Scientist: The target is cystatin-B: MVDRLGGYSDIKPATDETQNICDAVKSNVEENTNKTYLEFKAVEYRVQIVAGVNYLIKVHVGGSDFLHMYVFQGPLLEGKADTKLKRVERHKNEDPLEPIRPYS

The starting minibinder is: QRISREELRRAENRARLILEALAGGRLSPEEFVMKIKQIAVFLAQYIESPGERERSLQAVREAKTAADAYLALLRVYKIVKAQQ

Here is the predicted structure of the unmutated complex.
């Protein structure tokens, strides 16, 4: 079954795997935001099944600052899945983790 | 017991085709969950650690959505791949 909110699941608590995904794209995030993050802790996420997986991840980066990160992980091919940062948004804790709608 | 490279590659390919079928609308979410779980259970028997195997199988059993089923498969796959 595919959950709601533009095909994204309900919010899930971050796991060690969520953190691994974040760590895999951390340098790209730092280039994108022009910041170096000492704290980079995944707290929760949503997923959307496509021909691969789209993750929308809430990441704590210190104090009251959070990021909403859009990460694509492709299907497995020869034991690996491409992991690509698609978008980073700067947020506060109270901002809901909701995907951007394509045409609204 | 160790999974052969060939068997692991066949599981990868099957999972990829099932994923593409769902994305292309050729498979219902319910059929996707069933098929993905079959692969996950098959691979889980190769997890060497009894504790890891049981935790992984529990995640497979609890999965109700396409997303949860696929995430459960990825967890099992990573453990088995790392053991090669």
């Amino acid at each position: 079954m595919v959950d709601r909110l533009g095909g994204y699941s309900d919010i899930k608590p971050a796991t060690d795997e969520t953190q691994n995904i974040c760590d895999a794209v951390k340098s790209n995030v730092e280039e994108n935001t022009n910041k170096t993050y000492l704290e980079f802790k995944a707290v929760e996420y949503r997923v959307q099944i496509v021909a691969g997986v789209n993750y929308l991840i809430k990441v704590h980066v210190g104090g009251s600052d959070f990021l909403h990160m859009y990460v694509f992980q492709g299907p497995l091919l020869e034991g690996k899945a491409d992991t690509k940062l698609k978008r980073v948004e700067r947020h506060k804790n109270e901002d809901p983790l909701e995907p951007i709608r394509p045409y609204s | 017991q160790r999974i052969s490279r060939e068997e692991l590659r066949r599981a990868e390919n099957r999972a990829r085709l099932i994923l593409e079928a769902l994305a292309g609308g050729r498979l219902s979410p319910e059929e996707f969950v069933m098929k993905i779980k079959q692969i996950a259970v098959f691979l889980a028997q190769y997890i060497e650690s009894p504790g890891e195997r049981e935790r992984s199988l529990q995640a497979v059993r609890e999965a109700k959505t396409a997303a949860d089923a696929y995430l459960a498969l990825l967890r099992v796959y990573k453990i088995v791949k790392a053991q090669q």

Colleague: The structures, and every verdict on whether a mutation helps, harms or preserves binding, are computed rather than measured.

Scientist: What does L71F, in the binder's fourth helix, do?

Colleague: It is predicted to be very damaging. Leucine lies against the target's K12, V47 and Y55. Phenylalanine keeps V47 and Y55 and reaches Y45, but leaves K12. The rigid ring may fit this part of the sheet less well than a branched side chain.

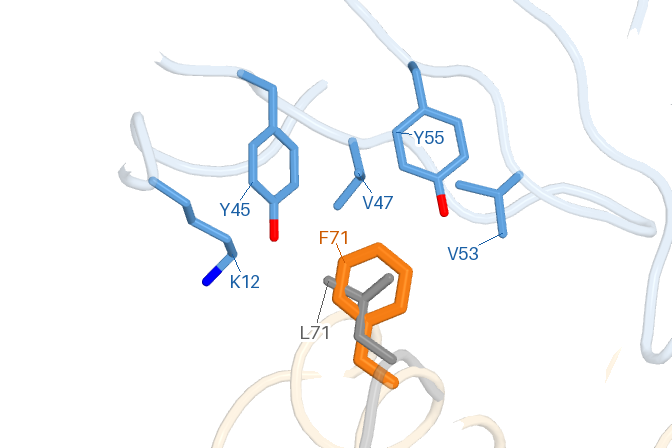
L71F near target K12, Y45, V47 and Y55, with the old side chain gray, the new one orange and target residues blue. Throughout, dashed lines are the polar contacts of just the one model drawn; some don't hold up in repeat predictions, and the text doesn't count them.

Scientist: And R16L, in the first helix?

Colleague: That variant ranks worse. Both side chains rest on target P75, but binder L71 loses target V47. Since that loss is on another helix, the binder may sit slightly differently.

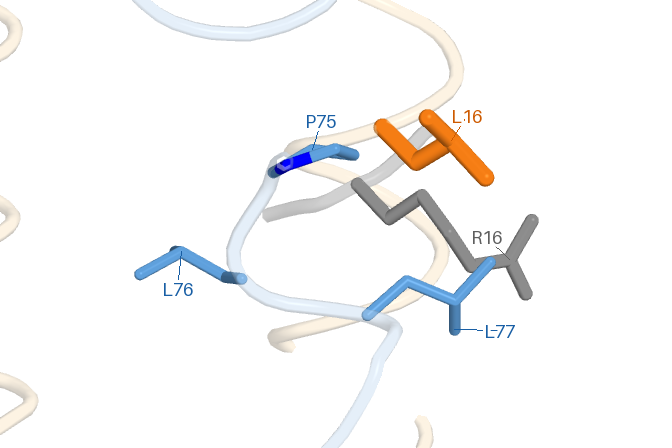
R16L beside target P75, L76 and L77.

Scientist: What about A66Q with K81R, both in the fourth helix?

Colleague: The pair ranks better and becomes the parent. Alanine only grazes target I49, whereas glutamine settles against it, although binder A67 gives up its own contact there. Arginine likewise firms up a faint contact with target G79. Extra reach may help at both positions, but neither mutation can take the credit alone.

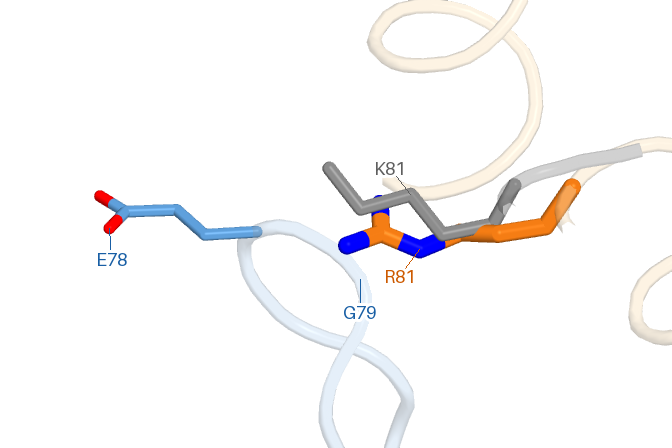
K81R beside target E78 and G79.

Scientist: Suppose that parent takes R16V and R81S.

Colleague: It ranks far worse. Valine still meets target P75, but the short serine leaves G79 and only brushes E78. Binder E12 loses its contact with target E78 and its hydrogen bond to the G79 backbone, and binder L19 comes off P75. The hold on this target loop appears to loosen, through either mutation or both.

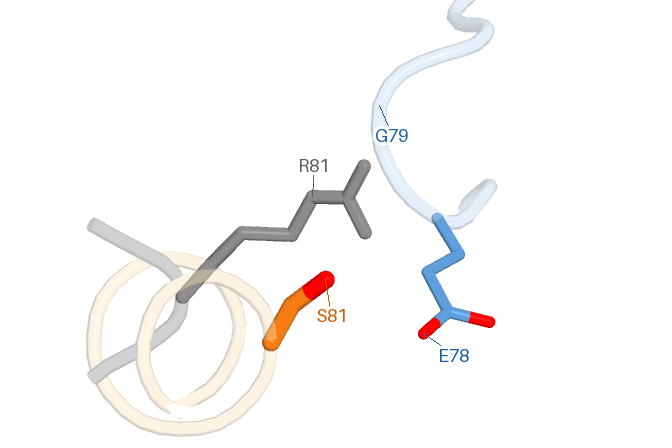
R81S beside target E78 and G79.

Scientist: How does R5N, early in the first helix, fare with L71A?

Colleague: This combination is predicted to be severely damaging. The variant cannot be placed reliably on the target, so its contacts are unknown. In the parent, binder R5 has no consistent partner, while L71 lies against target K12. Removing most of the leucine is the likelier cause, though R5N may contribute.

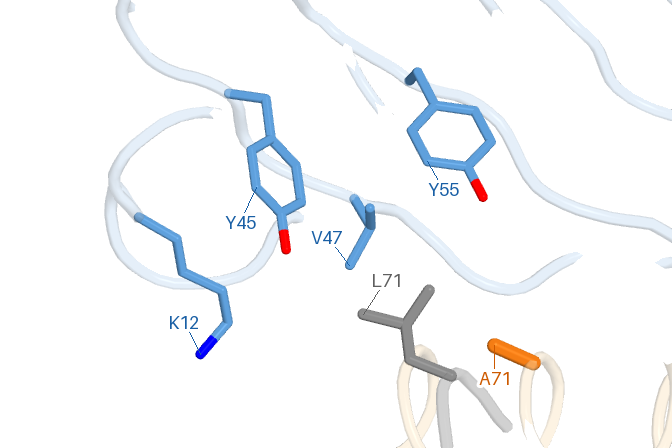
L71A near target K12, Y45, V47 and Y55.

Scientist: What happens with L22Y in the first helix and Y77F in the fourth?

Colleague: They are predicted to be advantageous, and both carry forward. Tyrosine turns leucine's marginal contact with target I49 into a solid one, and binder A23 picks up target V50. Phenylalanine stays against target L76 without the hydroxyl. Both rings plausibly suit their greasy partners, but their contributions cannot be separated.

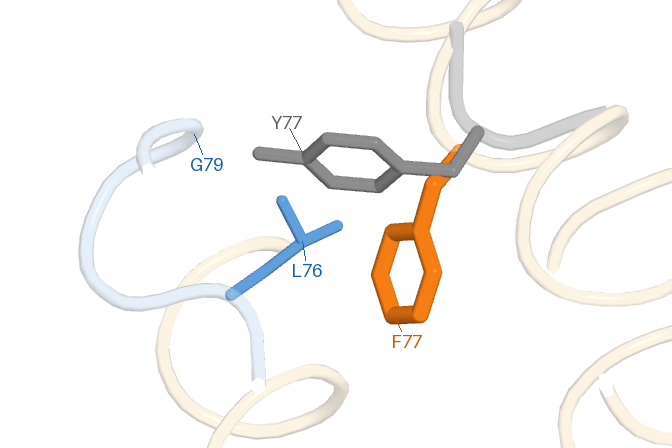
Y77F beside target L76 and G79.

Scientist: And R9E, in the first helix, with F77W?

Colleague: The variant ranks worse. Tryptophan touches target L77 as well as L76, but binder E12 loses its hydrogen bonds to the backbone of target E78 and G79. R9's faint contact with E78 also disappears. The new negative charge might repel E78, or the larger ring might displace the loop.

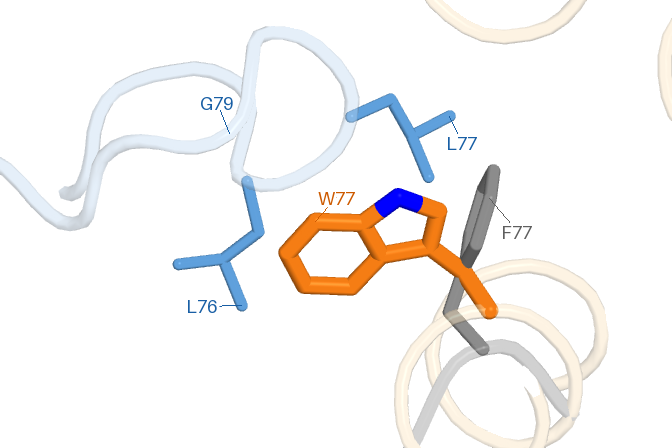
F77W beside target L76, L77 and G79.

Scientist: What if R16L is paired with Y70I, in the fourth helix?

Colleague: That ranks far below the parent, and no dependable binding arrangement emerges. In the parent, binder R16 meets target P75, and Y70 spans target I49 and V53. R16L was already unfavorable alone, and losing the broad ring may add to the harm.

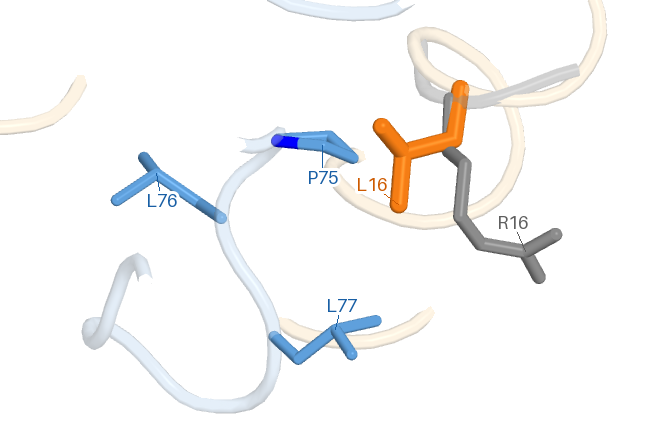
R16L near target P75, L76 and L77, with the variant laid onto the earlier design's pose.

Scientist: How about Y70K with R81S?

Colleague: Heavy damage is predicted, and again the binder's placement is too uncertain to read contacts. Lysine would bring a charge to hydrophobic target I49 and V53, while serine is probably too short to replace arginine against target E78 and G79. Either could be responsible.

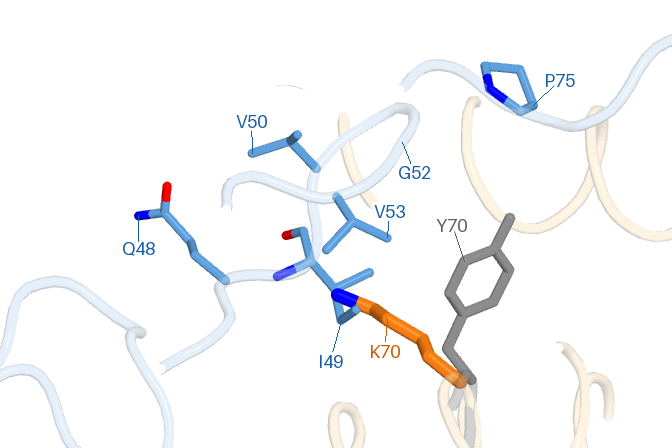
Y70K near target I49, V53 and P75, with the variant laid onto the earlier design's pose.

Scientist: What does E20L do in the first helix?

Colleague: It ranks much worse. The glutamate has no lasting target contact, and leucine merely skims target A51. Meanwhile, binder E12 loses its contact with target E78 and its hydrogen bonds to the E78 and G79 backbone. The local contacts don't explain that distant loss, but a residue evidently can matter without touching the target.

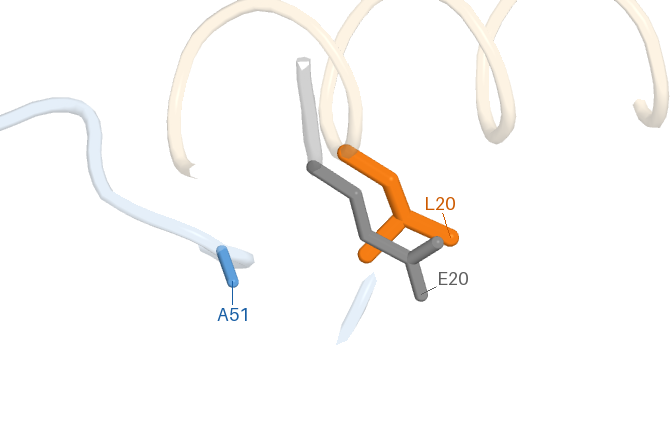
E20L beside target A51.

Scientist: And A23L, in that helix, with P29F in the second?

Colleague: Together they are predicted to be strongly damaging. Alanine nestles against target V50 and A51, while leucine keeps only V50. Binder Y22 and F32 both lose target I49, although A67 regains it. Position 29 has no regular target contact either way. Leucine may push the binder off this turn, or replacing proline may disturb the second helix.

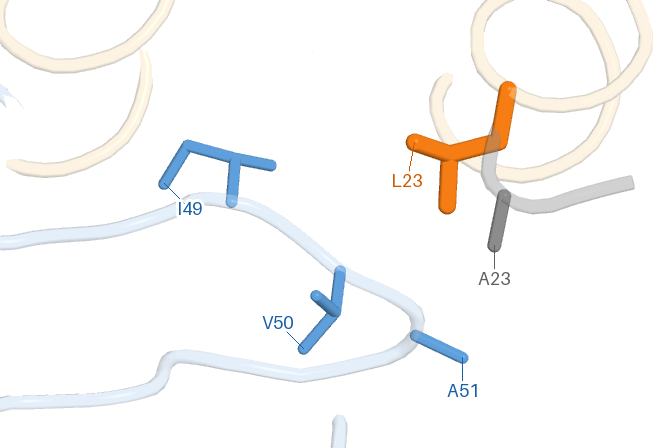
A23L beside target I49, V50 and A51.

Scientist: What about E12V and L19V, both in the first helix?

Colleague: The variant falls far below the parent. Binder E12 lies along target L76, L77 and E78 and hydrogen-bonds to the backbone of E78 and G79. Valine cannot make those side-chain bonds and keeps only L76. V19 retains target A51 and P75. Binder R16 and Y70 gain hydrogen bonds to the target backbone, but L71, F77 and R81 lose contacts. I suspect the missing glutamate, though valine is also a poor helix former at both positions.

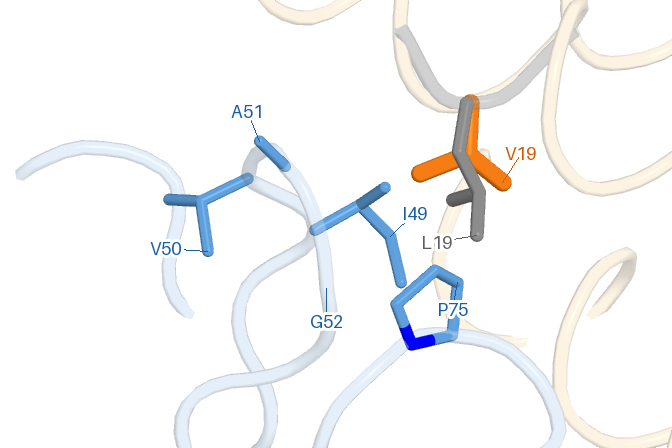
L19V beside target I49, V50, A51, G52 and P75.

Scientist: How does L74K, in the fourth helix, fare?

Colleague: It ranks worse. Lysine trades leucine's contact with target L76 for a salt bridge to target E17 and hydrogen bonds to Y55 and Q73. Binder Y70 and L73 pick up L76, but binder E12 loses its contacts with L76 and E78, including the E78 backbone bond. The new polar contacts may not repay the cost of partly burying a charge and rearranging the loop contacts.

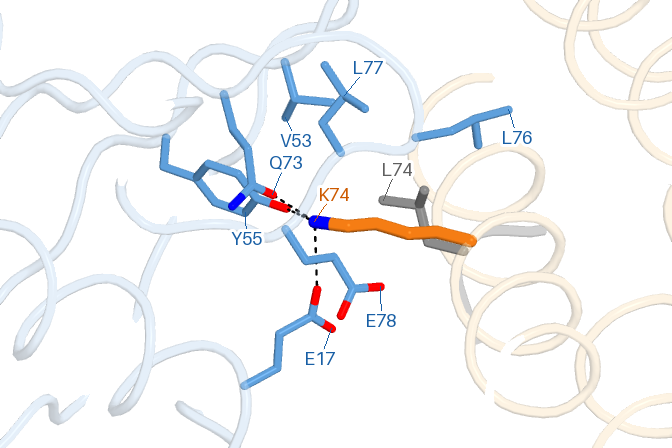
L74K among target E17, Y55, Q73 and L76.

Scientist: And Q66M with L74I?

Colleague: These are predicted to be tolerated, ranking about level, so the parent stays. Methionine sits against target I49, which glutamine only grazes in this parent, and isoleucine preserves leucine's contact with target L76. Binder L19 gains target G52 and A67 gains V47, while A23 loses V50. Keeping position 74 hydrophobic seems compatible with the interface.

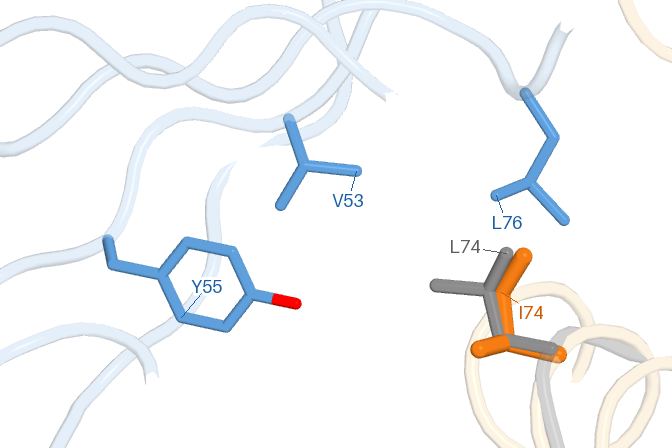
L74I beside target V53, Y55 and L76.

Scientist: What does R16A do?

Colleague: It is predicted to be advantageous and becomes the new parent. Alanine still touches target P75, and binder L19 gains target G52. Leucine here ranked worse, as did the pair containing valine, so the benefit is unlikely to come just from removing the charge. A small, helix-friendly side chain may let the helix settle closer.

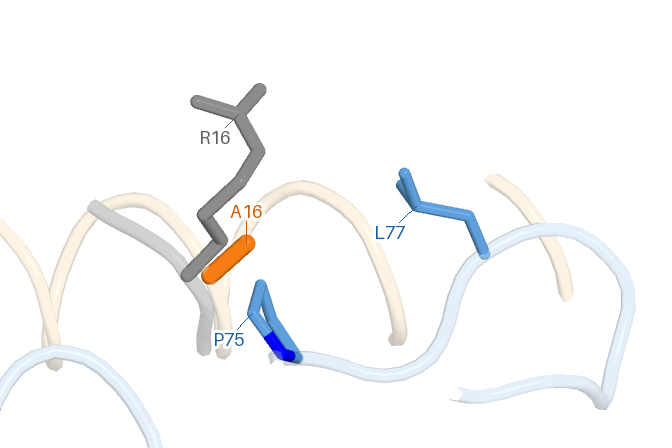
R16A beside target P75 and L77.

Scientist: What happens with Y70M on that parent?

Colleague: It ranks far worse. Methionine keeps target I49 but loses V53, and binder L19 slips off target P75. A slender, flexible chain probably cannot fill the space the ring occupies.

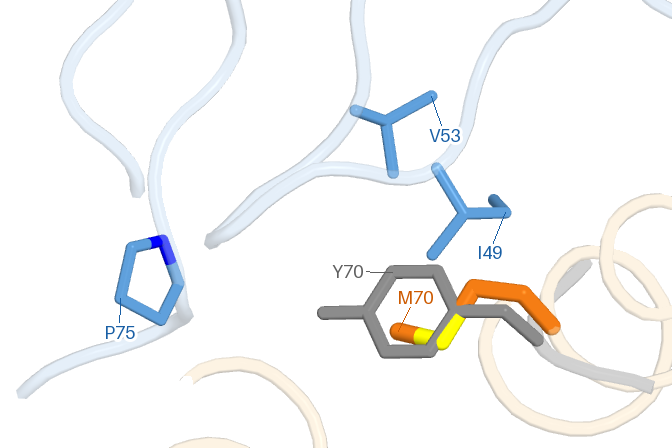
Y70M beside target I49, V53 and P75.

Scientist: And Y70I by itself?

Colleague: This too is predicted to be very damaging, although isoleucine touches both target I49 and V53. Binder A16 loses target P75 and L19 loses A51 and G52, while R9 gains E78 and L71 gains Y45. With every replacement at 70 faring badly, I infer that tyrosine's shape helps seat the neighboring first helix as well as cover the sheet.

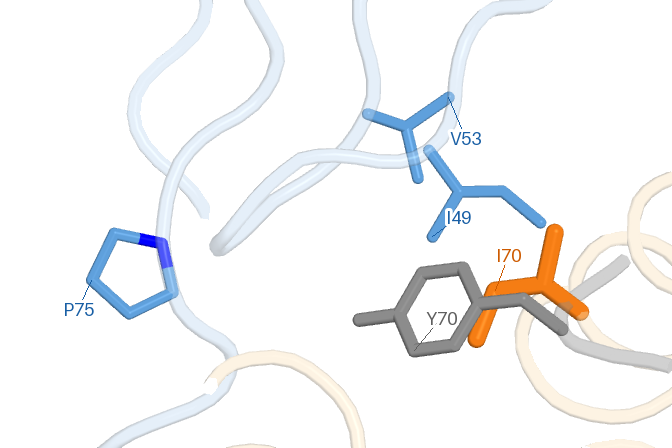
Y70I beside target I49, V53 and P75.

Scientist: Which design ranks best overall?

Colleague: The one carrying R16A, L22Y, A66Q, Y77F and K81R. It ranks far better than the start and has a confidently predicted interface. Its sequence is: QRISREELRRAENRAALILEAYAGGRLSPEEFVMKIKQIAVFLAQYIESPGERERSLQAVREAKTQADAYLALLRVFKIVRAQQ

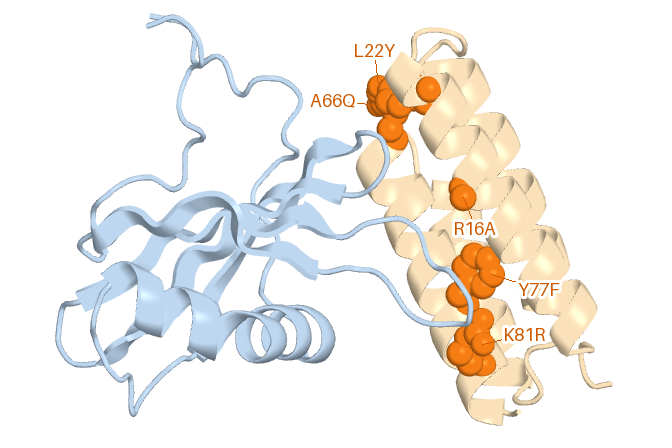
The final complex, with the target pale blue, the binder pale orange and side chains that differ from the start as orange spheres.

Scientist: So what does this target want from a binder?

Colleague: The predictions favor close hydrophobic cover of its sheet, with binder Y70 across target I49 and V53, and L71 against V47 and K12. Binder Y22, F32 and Q66 also gather around I49. On the target's loops, they favor a small A16 against P75, L19 spanning A51, G52 and P75, and A23 against V50 and A51. Target L76 suits leucine or isoleucine at binder position 74, alongside F77.

Polar contacts complete the modelled interface. Binder E12 hydrogen-bonds to the backbone of target E78 and G79, and the long R81 lies against the same residues. Binder D68 and K78 form salt bridges with target K12 and E17, though neither is varied here.

The predictions argue against replacing binder Y70, L71 or E20, and against leucine at 16 or lysine at 74. Evidence against shortening E12 or R81, or enlarging A23 or F77, comes only from paired mutations. Above all, they discourage gaining a local contact at the expense of the binder's hold on the target loop from P75 to G79.